Side-chain swaps in a nanobody against a bacterial RidA family protein

The target is a bacterial RidA family protein: MQRVQSGRPLEKQIGFSRVVVAGDLVAVSGCAPTNPDGSSAGGDDPYEQARACLEVIKTALETAGAGLEDVYRTRMYILRAGDSKAVGRAHAEYFAGHPPASTMIVVKELLRPEWLVEIEADARVNLR

The starting binder is a nanobody, numbered sequentially along its chain: EVQLVESGGGLVQPGGSLRLSCAASGFTSSINAMGWFRQAPGQEREFVALIILSIGYTDYSDSARGRFTISRDNAKNTVYLQMNSLKPEDTGVYFCAAGKGILRLRHGEPLYWGQGTQVTVSS

All structures and binding effects described here come from computation rather than experiment.

Trial 1. The swap G101N gives a side chain to a glycine in the binder's CDR3 that lightly brushes target residues E62, T63, A64 and G65, where a helix runs into a loop. It is predicted to be strongly deleterious, and G101 stays. The variant has no reliable bound structure. Asparagine may crowd the end of the helix, or the binder loop may need a backbone shape that glycine adopts more easily.

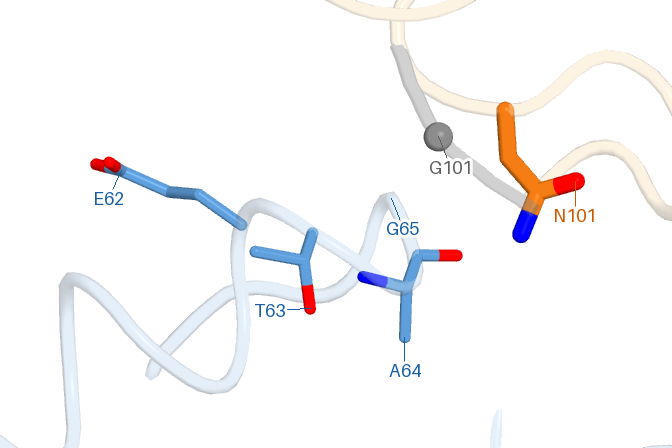
G101N, laid onto the earlier design's pose, with the old residue in gray, the new one in orange and target E62, T63, A64 and G65 in blue. Throughout, dashed lines are the polar contacts of just the one model drawn; a bond that most other predictions lack is treated as absent in the text.

Trial 2. In CDR2, D59S shortens an aspartate that hydrogen-bonds to Q2 on a target strand. The swap is predicted to destabilize the complex greatly and is dropped. No dependable pose emerges. Serine can also form hydrogen bonds, but it probably lacks the reach or the charge to replace the carboxylate beside the glutamine amide.

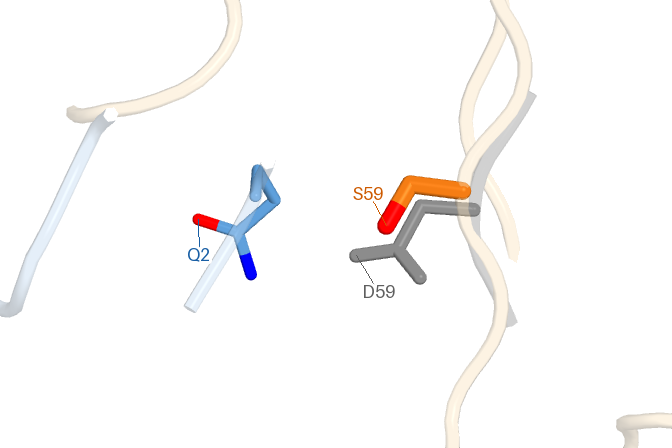
D59S beside target Q2.

Trial 3. Y57S and E109L are made together. Binder Y57, in CDR2, lies against target Q2 and V4, while E109, in CDR3, grazes target L127 and R128. The pair is predicted to be highly deleterious, and neither swap is kept. The binder can no longer be placed with confidence. Loss of the aromatic ring covering the target strand is a plausible cause, although this trial does not separate the two swaps.

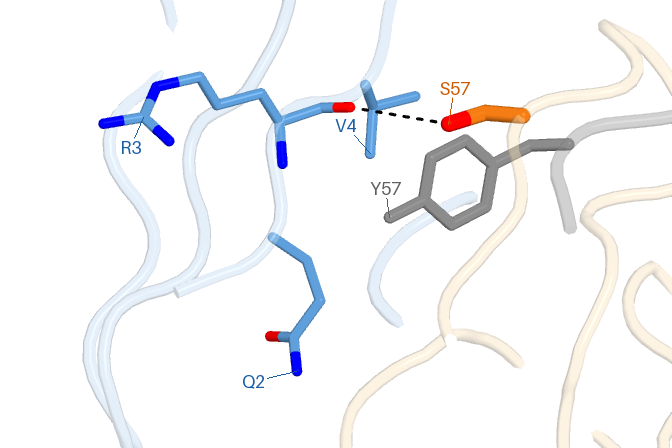
Y57S with target Q2, R3 and V4.

Trial 4. R106E reverses the charge of a CDR3 residue that has only a glancing contact with target Q2. A large destabilization is predicted, so R106 remains. The variant has no trustworthy pose, and so slight an original contact does not explain the loss. One possibility is that glutamate repels binder D59, which also approaches target Q2.

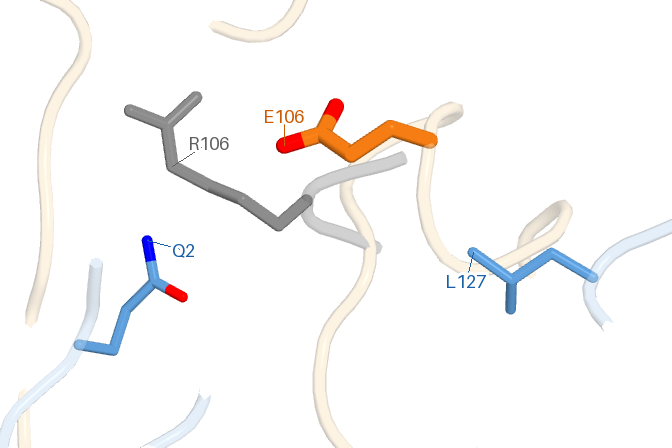
R106E, laid onto the earlier design's pose, with target Q2 and L127.

Trial 5. Binder H107, in CDR3, rests against L127 in the target's C-terminal loop, and H107V exchanges its ring for a short, branched side chain. This is predicted to be severely deleterious, leaving the starting nanobody as the best design so far. No new contacts can be reliably assigned. Valine is hydrophobic enough to suit a leucine, so the position probably depends on histidine's reach, flat shape or polar atoms.

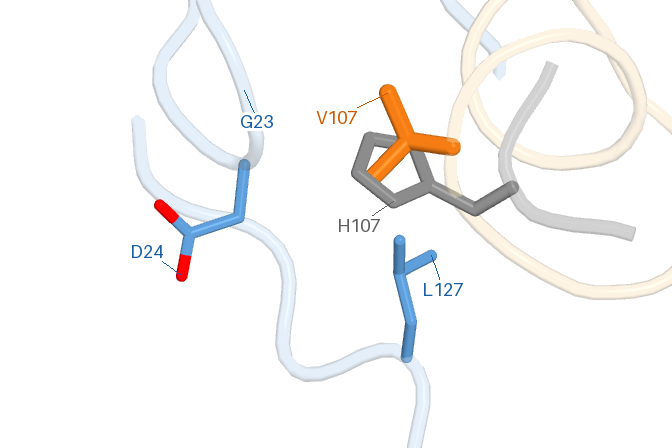
H107V with target G23, D24 and L127.

Trial 6. N32L replaces a CDR1 asparagine at the fringe of target helix residues E62 and T63. The predicted effect is neutral, and N32 is retained. Leucine settles against target E62, but nonpolar contact with a charged residue may offer little over what the amide already provides.

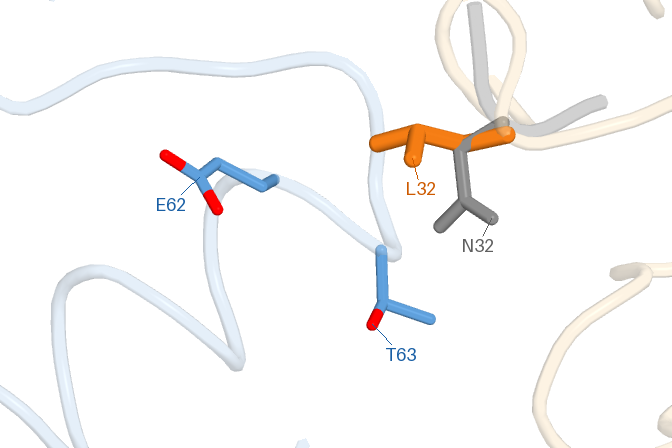
N32L beside target E62 and T63.

Trial 7. R104S truncates a CDR3 arginine that lies along target L127 and hydrogen-bonds to its backbone. The swap is predicted to be neutral and is not adopted. Serine makes no lasting target contact, while binder H107 gains a hydrogen bond to target Q2. That bond may offset the loss, or the arginine's contacts near the chain end may contribute little.

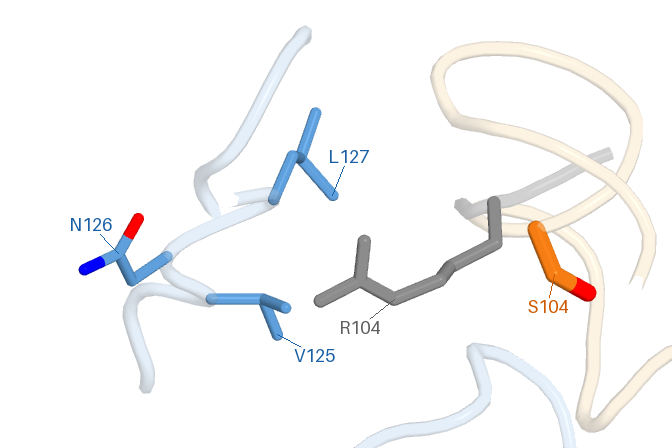
R104S with target V125, N126 and L127.

Trial 8. In CDR2, I55V trims one carbon from a side chain that skims target V4 and T63. Predicted stability is essentially unchanged, and I55 stays. Valine sits against target T63, which suggests that either branched hydrophobic residue fits this edge of the site.

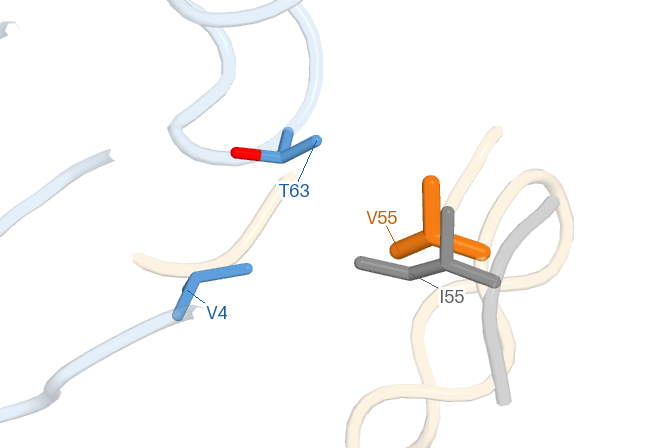
I55V with target V4 and T63.

Trial 9. I52T is combined with L103E. Binder I52, in CDR2, just reaches target T63. Binder L103, in CDR3, nestles among target V21, A64, V125 and L127 and shares a backbone hydrogen bond with A64. Together the swaps are predicted to destabilize the complex severely, and both are discarded. There is no credible bound arrangement. Burying a carboxylate among nonpolar side chains is likely to be costly, though I52T may contribute too.

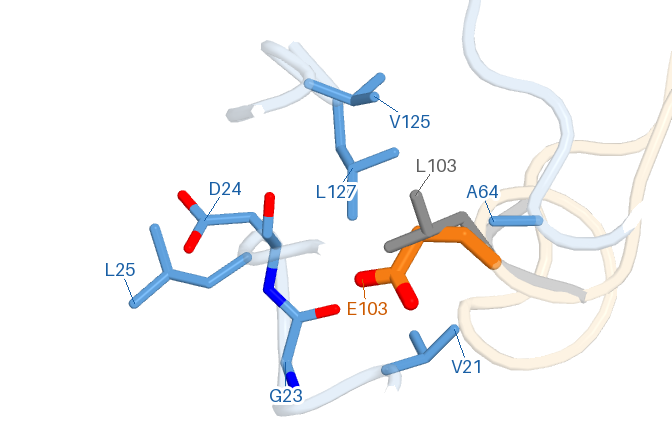
L103E, laid onto the earlier design's pose, with target V21, G23, D24, L25, A64, V125 and L127.

Trial 10. E109L and P110R alter neighboring CDR3 residues. The glutamate grazes target L127 and R128, and the proline has no persistent target contact. The pair is predicted to be beneficial, and this variant becomes the best design so far. Binder L109 now presses against target L127, R110 makes no lasting contact, and binder L103 loses its packing against target A64. Pairing two leucines plausibly helps, but replacing proline could also reshape the loop, so neither swap can take sole credit. The presence of E109L here does point to Y57S as the likelier cause of the loss in trial 3.

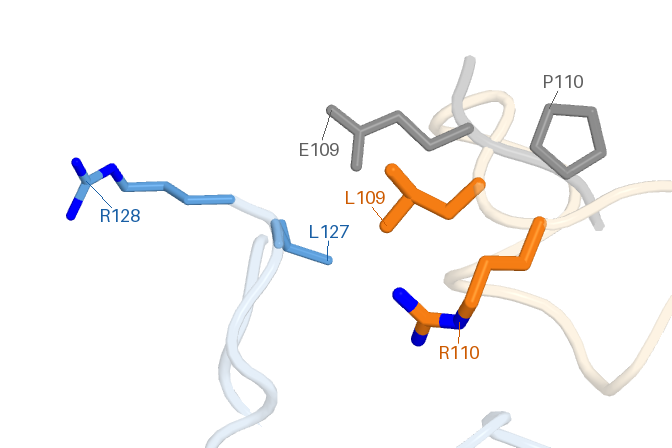
E109L and P110R with target L127 and R128.

Trial 11. I52D and L103Q are made on this new background. Binder I52 now lies against target T63, while L103 contacts target V21, V125 and L127 and keeps its backbone bond to A64. The combination is predicted to be strongly deleterious and is set aside. Its binding geometry is uncertain. Even an uncharged polar group may suit the hydrophobic patch poorly, but the new charge at binder position 52 could also be responsible.

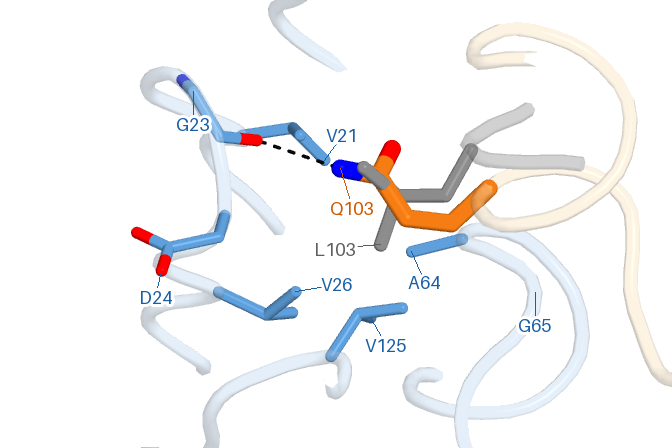
L103Q with target V21, G23, D24, V26, A64, G65 and V125.

Trial 12. I31V shortens a CDR1 residue that has no sustained contact with the target. The prediction is neutral, so I31 is kept. Valine does not engage the target either, and a conservative change outside the interface presumably has little to disturb.

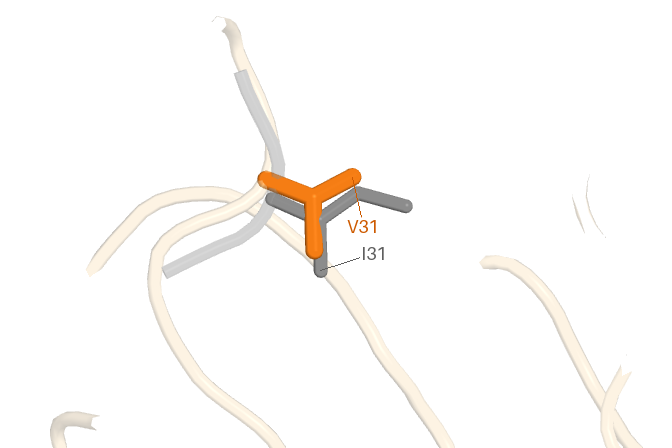
I31V, with no target residue near enough to be drawn.

Trial 13. L105I moves the branch point of a CDR3 side chain that makes no consistent target contact. The swap is predicted to stabilize the complex and joins E109L and P110R in the best design so far. Isoleucine also lacks a lasting partner, so contacts do not explain the gain. Branching closer to the backbone may favor the loop's bound shape.

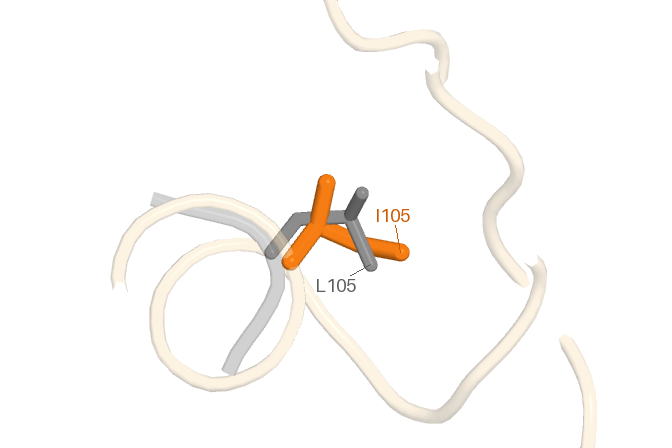
L105I, with no target residue close enough to show.

Trial 14. L103Y puts an aromatic ring in place of the binder leucine, which at this stage sits against target V21 and V125 and bonds to the backbone of A64. A large deleterious effect is predicted, and L103 stays. No convincing pose is obtained. This single swap shows that the position is sensitive in its own right. Tyrosine is probably too bulky for the patch or too polar at its tip, and a preference for a compact nonpolar side chain would also fit the glutamate and glutamine variants.

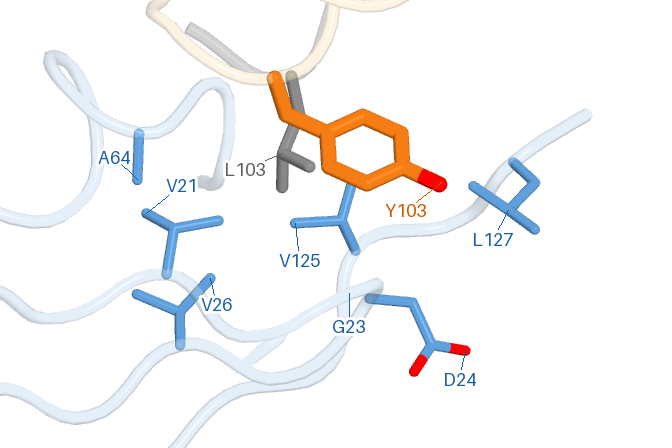
L103Y with target V21, G23, D24, V26, A64, V125 and L127.

Trial 15. R104K exchanges one positive CDR3 side chain for another. In the best design so far, the arginine only brushes target G65. The swap is predicted to be beneficial and is carried forward. Lysine donates a hydrogen bond to the backbone of target G65, just beyond the helix. Since serine was neutral here on the starting background, the gain likely reflects a well-placed amino group more than the removal of arginine.

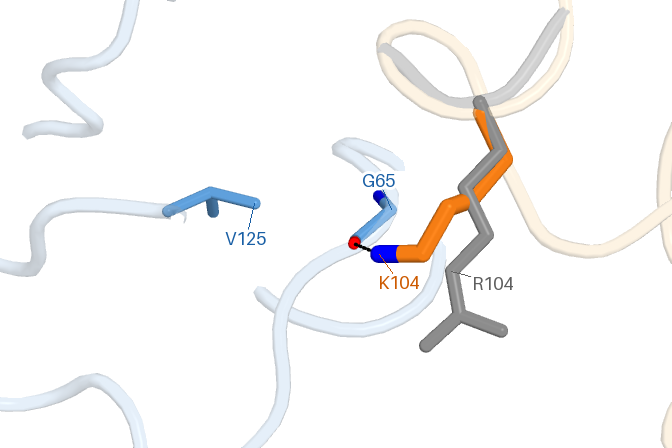
R104K with target G65 and V125.

The best design overall carries R104K, L105I, E109L and P110R, and is predicted to form a far more stable complex than the starting nanobody: EVQLVESGGGLVQPGGSLRLSCAASGFTSSINAMGWFRQAPGQEREFVALIILSIGYTDYSDSARGRFTISRDNAKNTVYLQMNSLKPEDTGVYFCAAGKGILKIRHGLRLYWGQGTQVTVSS

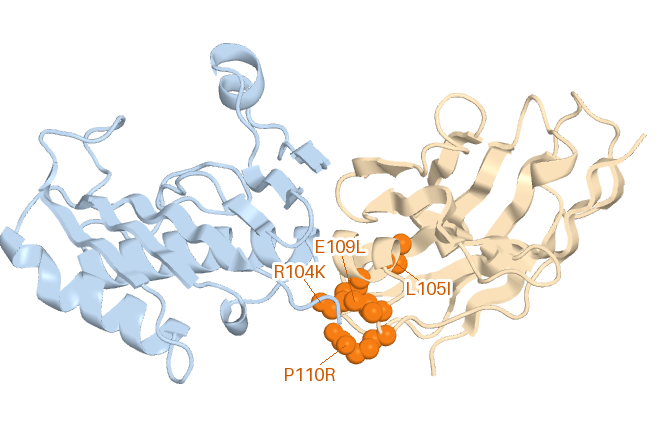
The whole final complex, with the target in pale blue, the binder in pale orange and the side chains that differ from the start as orange spheres.

Against this target, the predictions favor a CDR3 that combines backbone hydrogen bonds with hydrophobic packing. In the confidently modelled final complex, binder I102 and L103 pair with the backbone of target T63 and A64. The leucine at 103 covers target V21, V125 and L127, and binder H107 and L109 also meet L127. From CDR2, I52 rests on target T63, the ring of Y57 lies over target Q2 and V4, and the carboxylate of D59 bonds to Q2. The donors N32 and K104 on the binder reach the backbone of target E62 and G65, respectively.

The predictions also favor keeping binder G101 and R106 and using isoleucine at 105, although these make little direct contact. R110 is supported only in company with L109, while positions 31, 32 and 55 tolerate the swaps tried. The changes to avoid in the binder are shortening D59, trading the H107 ring for valine, reversing the charge at 106, and placing asparagine at 101 or tyrosine at 103. On the less direct evidence of paired swaps, the predictions also disfavor losing the ring at 57 and putting polar or acidic side chains at 52 and 103.